Researcher: The target is small ribosomal subunit protein uS5 from the Parcubacteria group, possibly just one domain of it. The site spans a stretch of strand and the neighbouring helices.

The target sequence: MIYSKKTNRNNAPPRPDDDFQSVILDLARVTRVQRGGKRLRFRVTVGLGNKKGTIGIGIAKGADVSMAVEKATRRARKNVIQIKITEDKSIPHNVTTKYKASLILLKPAPAGTGLKAGGVIRTLCDLVGIENISAKILGSNNKICNSQALINAFSEFKH

The starting minibinder, 64 residues long: HFFFYKLDVNEDDPEALRIAIQFLKYRLKRAEKNGGSYKYIRRLKRQIKSFEKKLEKLEKKEEQ

The two are predicted to dock like this:
């Protein structure tokens, strides 16, 4: 098929209001020590997904919480991955993934099972469009490390 | 245009709630000044009110 001259719009960055949904996964105050004393910074973690197999997370710091959120969102968008979701809206196979002290186990589940997952794993599965999955947190309950472990597990299902 | 963020923060942590409220109030102020939809503005107001109520309960428990 012959491409038109206008099909090259793919080099434009995605707009925030496209198909993406966003979730703020973590808001924390952090102290940065600099010359002249301590300065208040905010650390923000954002998850992005389109419920059609695209998912990403981003972490950023800033002096202003709103700017940190915007920066984390841009980082999440740049780092999205696209994964294969089965006809049953599940994952293709079992995966166990470790990230730092986090250890998670994911298993496919048939249609109608729902999200048998807690915490941030449930949130990120919803963002990516997985409707049927079984997940267990076997290690640390650290939310941000579990988020990264989940993204690493999803990477095994990339197109 | 106004990008909506769901918040999945630790609602048992007063500091996380304070930061979330600060962020939501900033979004609300911008939406009201720049013509955000009525539906979006009411959604923000409801979420702020919910978090403020939870924060107040947590701070009362700390006093006891």
């Amino acid at each position: 098929m012959i491409y038109s001259k206008k099909t090259n719009r793919n080099n434009a960055p995605p707009r925030p209001d496209d198909d993406f949904q966003s979730v703020i996964l973590d808001l924390a105050r952090v102290t940065r020590v600099q010359r002249g004393g301590k300065r208040l910074r905010f650390r923000v973690t954002v998850g992005l997904g389109n419920k059609k197999g695209t998912i990403g997370i981003g972490i950023a710091k800033g002096a202003d919480v709103s700017m940190a959120v915007e920066k984390a969102t841009r980082r999440a968008r740049k780092n999205v991955i696209q994964i294969k979701i089965t006809e049953d809206k599940s994952i293709p196979h079992n995966v166990t993934t470790k990230y730092k002290a986090s250890l998670i186990l994911l298993k496919p589940a048939p249609a109608g099972t729902g999200l048998k997952a807690g915490g941030v794993i449930r949130t990120l599965c919803d963002l990516v469009g997985i409707e049927n999955i079984s997940a267990k947190i076997l290690g640390s309950n650290n939310k941000i490390c579990n988020s990264q472990a989940l993204i690493n597990a999803f990477s095994e299902f990339k197109h | 245009h106004f990008f909506f963020y769901k918040l999945d923060v630790n609602e048992d942590d007063p500091e996380a709630l304070r930061i979330a409220i600060q962020f939501l109030k900033y979004r609300l102020k911008r939406a009201e000044k720049n013509g955000g939809s009525y539906k979006y503005i009411r959604r923000l107001k409801r979420q702020i009110k919910s978090f403020e109520k939870k924060l107040e309960k947590l701070e009362k428990k700390e006093e006891q």

How do they meet?

Modeller: The binder's N-terminal loop makes backbone hydrogen bonds with target Ser22 and Ile24, while its first helix lies against target Leu27, Val65 and Val69. Every structure and binding effect here is computed, not measured. Each mutant is built on and compared with the baseline, the best design so far.

Researcher: Binder Lys6 makes backbone bonds to target Ser22 and Ile24 and rests on target Val23. Does K6R make the binder stickier in the predictions?

Modeller: Yes, it is predicted to be stickier, and it becomes the baseline. Arg6 keeps those contacts and adds a salt bridge to target Asp126, probably because arginine's longer, broader side chain reaches the carboxylate more readily.

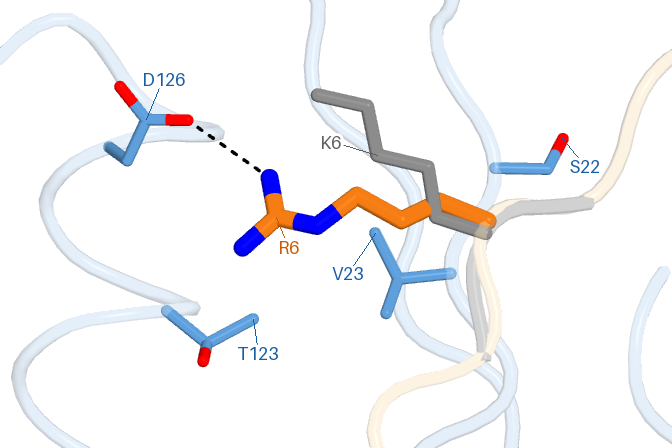
K6R beside target Ser22, Val23, Thr123 and Asp126, with the old side chain gray, the new one orange and target residues blue. In every panel, a dashed line is a polar contact in that particular model; the text follows the consensus of the predictions, so the two can differ.

Researcher: Binder Tyr5 lies against target Ser22, Ile24, Val46 and Val69 and hydrogen-bonds to Thr73, while binder Val9 touches target Leu27. True or false: Y5F/V9A changes predicted binding very little.

Modeller: False; predicted binding deteriorates sharply, and no reliable pose emerges. Losing the tyrosine hydroxyl or shrinking the valine could each be responsible.

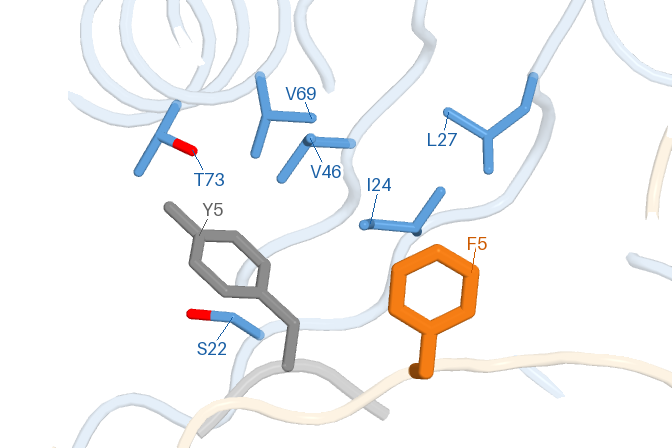
Y5F laid onto the earlier pose, with target Ser22, Ile24, Val46, Val69 and Thr73.

Researcher: Binder Asp8 hydrogen-bonds to target Ile24, Thr123 and Lys143, also forming a salt bridge with that lysine. Binder Tyr26 touches target Ser66. Does D8L/Y26H reduce computed affinity?

Modeller: Yes, computed affinity falls a long way. Leu8 keeps its backbone bonds and meets target Leu25 and Val120, but loses the threonine bond and the salt bridge. His26 hydrogen-bonds to target Ser66. The pose shifts, and binder Val9 and Gln22 lose their packing. Greasy contacts may be a poor trade for aspartate's polar ones, though neither change is isolated.

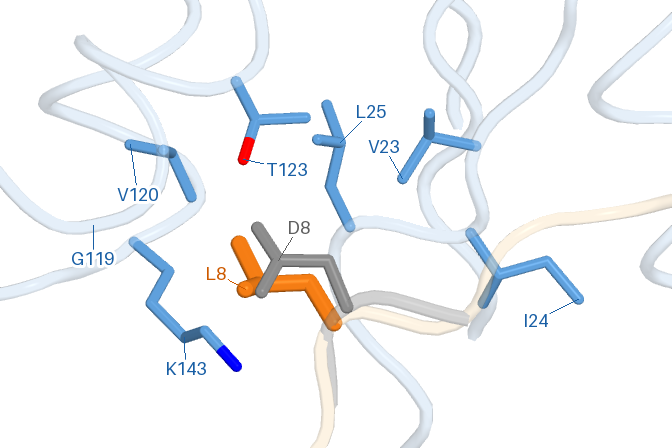
D8L among target Ile24, Leu25, Val120, Thr123 and Lys143.

Researcher: In this baseline, binder Phe3 only grazes target Asp17, and binder Val9 touches target Leu27. Pick the word for F3K/V9M's predicted binding: stronger or weaker?

Modeller: Much weaker, by prediction, with no dependable placement of the binder. The light contacts of the old residues do not explain so large a loss.

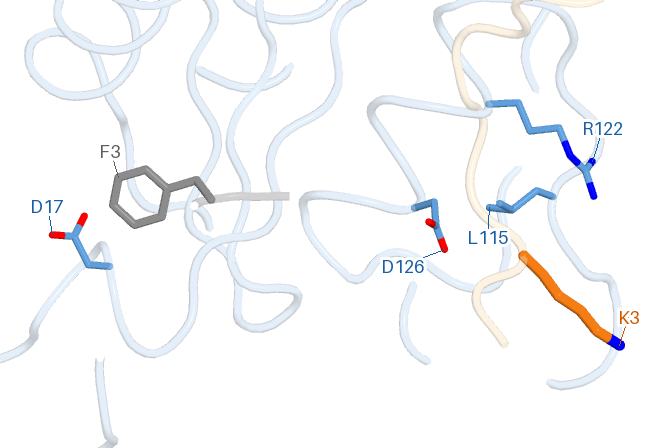
F3K laid onto the earlier pose, with target Asp17, Leu115, Arg122 and Asp126.

Researcher: Binder Glu15 forms a salt bridge with target Arg29, and binder Phe23 sits on target Ile24, Val65, Ser66 and Val69. Would E15D/F23Y strengthen the modelled grip?

Modeller: No, the modelled grip weakens greatly, and the pose is uncertain. A hydroxyl may be costly to bury in that largely nonpolar patch, though the shorter acid could also contribute.

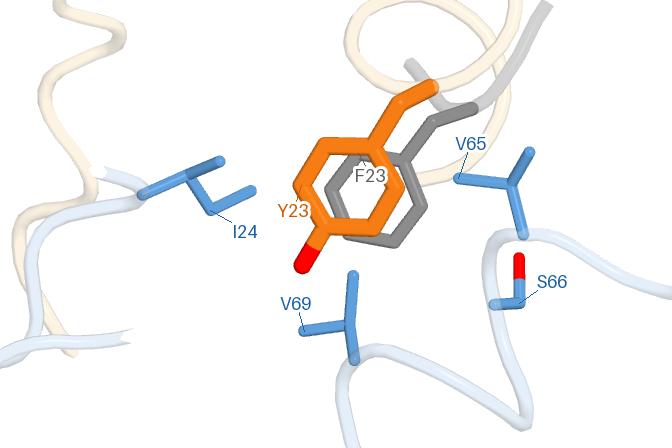
F23Y with target Ile24, Val65, Ser66 and Val69.

Researcher: Next to binder Glu15 and its bridge to target Arg29, binder Ala16 just brushes target Leu27. Is E15K/A16Y expected to make the binder stickier?

Modeller: No, it is expected to be far less sticky, with no trustworthy pose. Lysine may repel the arginine, and tyrosine may be too bulky for alanine's place.

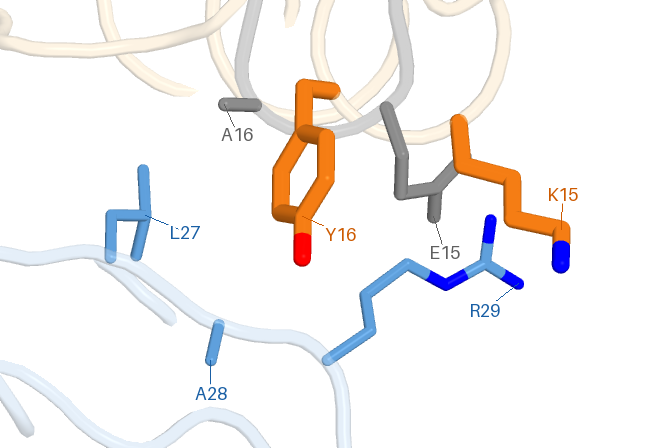
E15K/A16Y near target Leu27, Ala28 and Arg29.

Researcher: Binder Lys39, in the second helix, has no lasting target contact. True or false: K39R changes predicted binding very little.

Modeller: True; predicted binding is about the same, so the baseline stays. Arg39 does not engage the target either, and it preserves the charge.

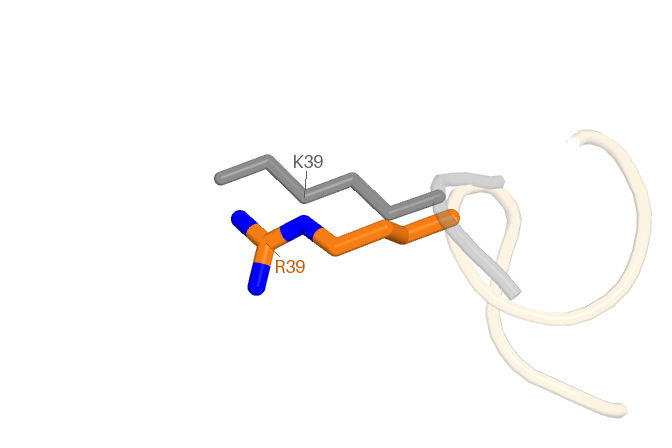
K39R, with no target residue close enough to draw.

Researcher: Binder Tyr5 spans target Ser22, Ile24, Val46, Val69 and Thr73, and binder Tyr26 meets target Ser66. Does Y5S/Y26Q reduce predicted affinity?

Modeller: Yes, predicted affinity drops steeply, and the binder has no clear placement. Serine is probably too small to replace the ring's packing at position 5, although Y26Q may share the blame.

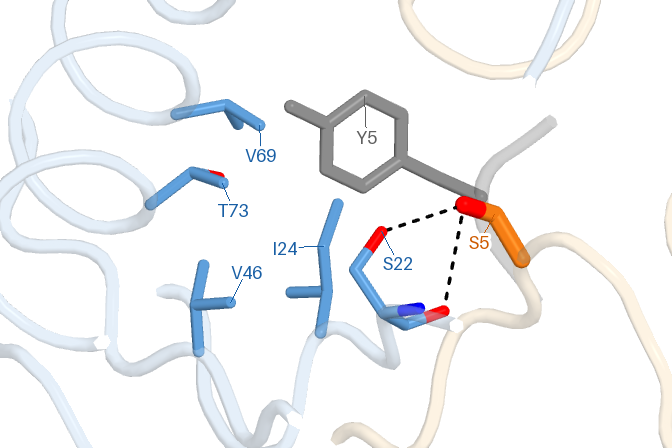
Y5S with target Ser22, Ile24, Val46, Val69 and Thr73.

Researcher: Binder Val9 touches target Leu27, while binder Gly36, in a later loop, makes no steady contact. Is V9I/G36A's computed binding stronger or weaker?

Modeller: Stronger, as computed, and both changes join K6R in the baseline. Ile9 still touches target Leu27, and Ala36 gains no partner. Isoleucine may fill the space better, or alanine may stiffen its loop; the contacts do not settle it.

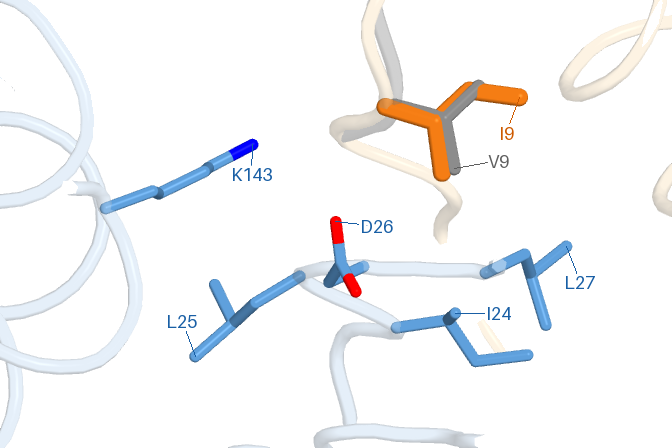
V9I beside target Ile24, Leu25, Asp26 and Leu27.

Researcher: In the first helix, binder Gln22 leans on target Val65, and binder Phe23 covers target Ile24, Val65, Ser66 and Val69. Would Q22N/F23L strengthen the predicted grip?

Modeller: No, the predicted grip is far weaker. Asn22 loses contact, and Leu23 reaches only target Val65 and Ser66. The pose shifts: binder Tyr5 loses target Val46 and Thr73, and binder Arg6 loses its backbone bond to target Ser22. This suggests that the helix's packing helps hold the loop in place.

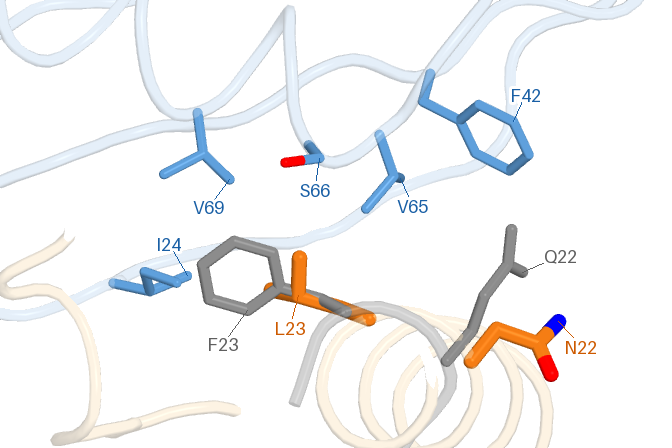
Q22N/F23L with target Ile24, Phe42, Val65, Ser66 and Val69.

Researcher: Binder Asp8 hydrogen-bonds to target Ile24, Thr123 and Lys143, and binder Glu15 pairs with target Arg29. Does D8N/E15S make the modelled binder stickier?

Modeller: No, it is modelled as much less sticky. Asn8 keeps the bonds to target Ile24 and Thr123 but not Lys143, and Ser15 has no stable partner. Removing both negative charges near positive target residues plausibly hurts.

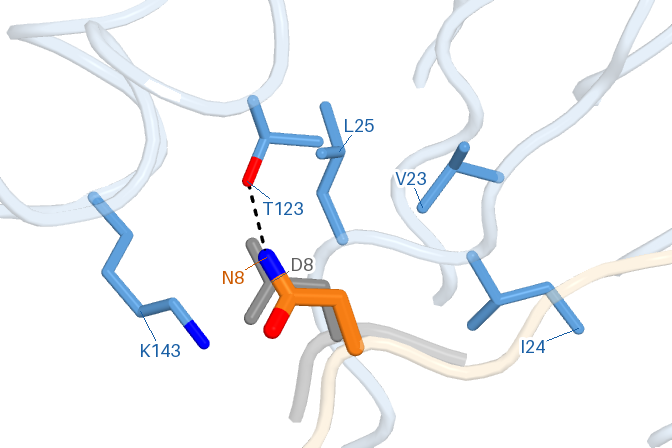
D8N with target Ile24, Thr123 and Lys143.

Researcher: Binder Tyr5 lies between target Ile24, Val46, Val69 and Thr73, and binder Asp8 has those same hydrogen bonds. True or false: Y5L/D8E changes computed binding very little.

Modeller: False; computed binding deteriorates severely, leaving no convincing pose. Leucine is hydrophobic and glutamate acidic, so shape and length probably matter at one or both positions.

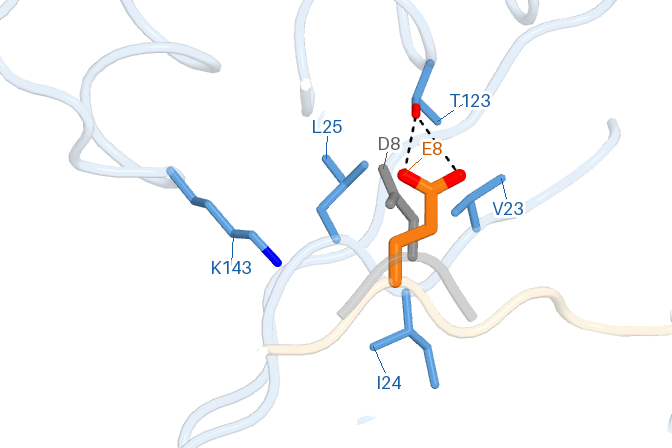
D8E with target Ile24, Thr123 and Lys143.

Researcher: Binder Arg6 holds the target strand and bridges to target Asp126, while binder Tyr26 touches target Ser66. Does R6Y/Y26P reduce predicted affinity?

Modeller: Yes, predicted affinity decreases. Tyr6 keeps the strand contacts without the salt bridge, and Pro26 loses the serine. Proline may also disturb the helix, since it cannot donate a backbone hydrogen bond.

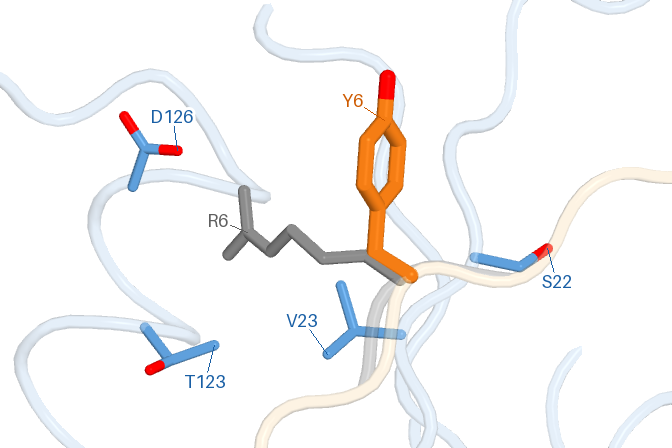
R6Y near target Ser22, Val23, Thr123 and Asp126.

Researcher: Binder Ile19 nestles among target Leu27, Ala28, Arg29, Phe42 and Val65, and binder Arg6 pairs with target Asp126. Which word fits R6K/I19L's modelled binding: stronger or weaker?

Modeller: Neither; it is modelled as about equal, and the baseline stays. Lys6 loses the bridge, Leu19 keeps all but target Arg29, and binder Gln22 leaves target Val65. Leucine seems tolerated and might offset the return to lysine, but the contacts do not show how.

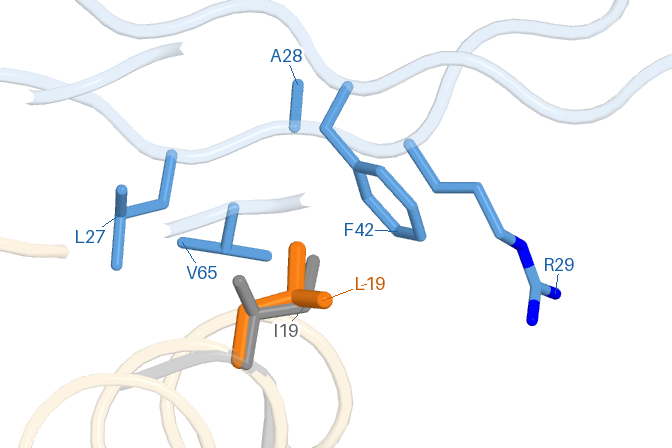
I19L among target Leu27, Ala28, Arg29, Phe42 and Val65.

Researcher: Would R6F alone, replacing the arginine that touches target Val23 and Asp126, strengthen the computed grip?

Modeller: No, the computed grip weakens. Phe6 retains the backbone bonds and the packing against target Val23, which points to the missing salt bridge as the likely cost.

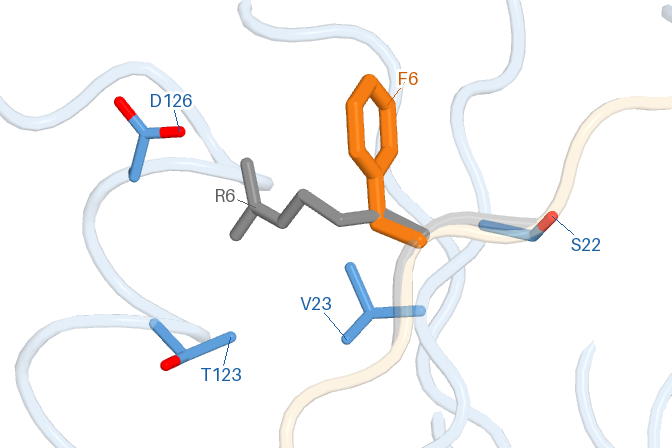
R6F near target Ser22, Val23, Thr123 and Asp126.

Researcher: Binder Leu7 rests on target Ile24, while binder Arg43, in the second helix, has no regular target partner. Is L7F/R43K predicted to make the binder stickier?

Modeller: Yes, it is predicted to be stickier, and both changes enter the baseline. Phe7 reaches target Leu27 as well as Ile24, and binder Ile9 gains target Ile24 and Asp26. Lys43 makes no steady contact, so broader packing by the ring is the likelier cause, though it is not isolated.

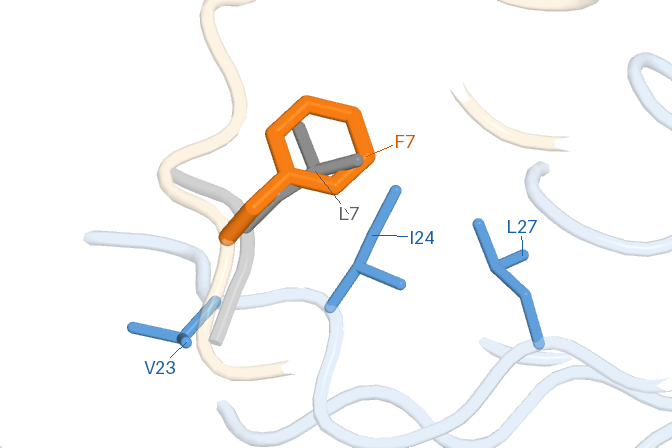
L7F beside target Val23, Ile24 and Leu27.

Researcher: Binder Glu15 still bridges to target Arg29. True or false: E15D alone changes predicted binding very little.

Modeller: True; predicted binding holds, and the baseline keeps glutamate. Asp15 loses the bridge, so that pairing appears dispensable. This casts suspicion on F23Y in the earlier E15D/F23Y mutant, although the baseline differs.

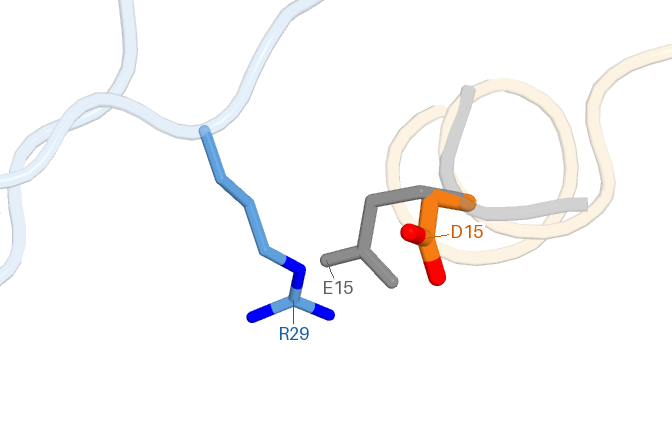
E15D with target Arg29.

Researcher: Binder Phe2, in the opening loop, and Arg18, in the first helix, lack steady target contacts. Does F2L/R18E reduce computed affinity?

Modeller: No, computed affinity seems steady, and neither change is kept. Glu18 bridges to target Arg29 and binder Arg6 hydrogen-bonds to target Gln21, while binder Ile9 loses target Asp26. These may cancel, or another bridge to that arginine may add little.

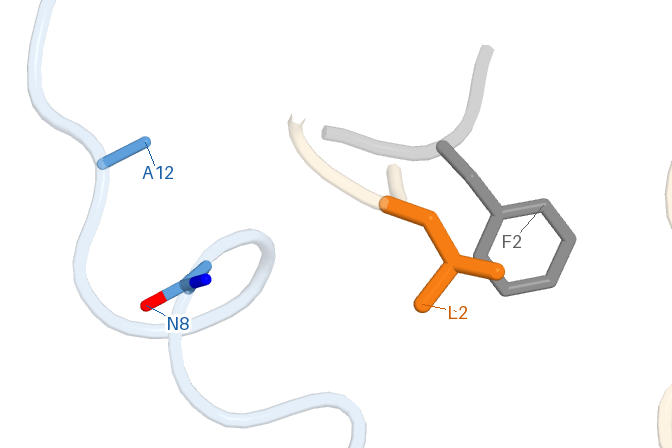
F2L with target Asn8 and Ala12.

Researcher: Binder Asp12, in the loop, has no persistent target contact, and binder Ala16 skims target Leu27. Is D12N/A16S's predicted binding stronger or weaker?

Modeller: Far weaker, the prediction says. Contacts at both positions stay as they are. Elsewhere, binder Phe3 loses target Thr73, binder Tyr5 loses target Val46, and binder Asp8 gains target Leu25 but loses its salt bridge to target Lys143. The effect may be indirect, perhaps through the way the loop enters the helix.

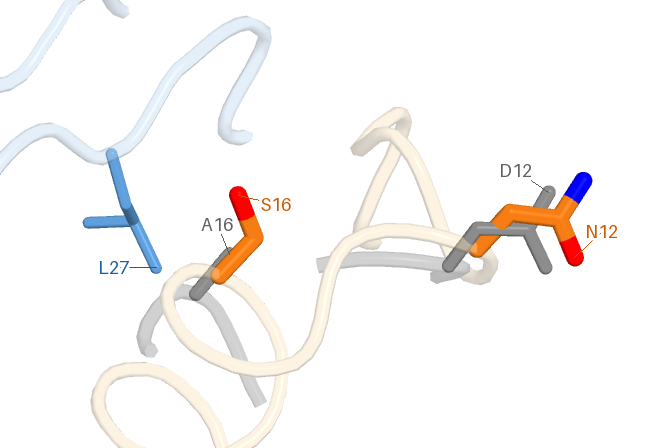
D12N/A16S with target Leu27.

Researcher: Which design comes out best overall?

Modeller: The one carrying K6R/L7F/V9I/G36A/R43K. It is predicted to bind far better than the start, with a confidently modelled interface.

Its sequence: HFFFYRFDINEDDPEALRIAIQFLKYRLKRAEKNGASYKYIRKLKRQIKSFEKKLEKLEKKEEQ

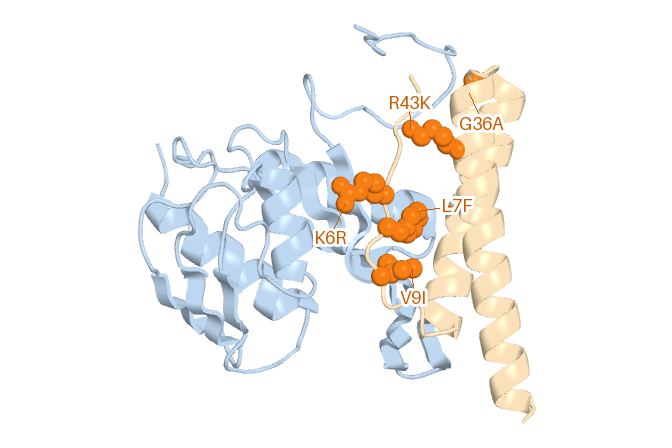
The whole final complex, with the target pale blue, the binder pale orange and side chains that differ from the start as orange spheres.

Researcher: What does this target want from a binder?

Modeller: The predictions favor a loop whose backbone pairs with target Ser22 and Ile24, with binder Arg6 reaching target Asp126; an aromatic residue at position 6 fares worse. They also favor binder Phe7 and Ile9 over target Ile24 and Leu27, binder Tyr5 packing between strand and helix with a bond to target Thr73, and binder Asp8 facing target Thr123 and Lys143. Those preferences rest on paired changes, so they are less certain.

On the binder's first helix, the predictions favor isoleucine or leucine at 19 and phenylalanine at 23, covering the nonpolar surface around target Val65. Salt bridges to target Arg29 seem to matter little. They argue against replacing binder Tyr5, Asp8 or Phe23, even with similar residues, and for caution at binder Asp12 and Ala16, where sparse target contact does not make a change safe.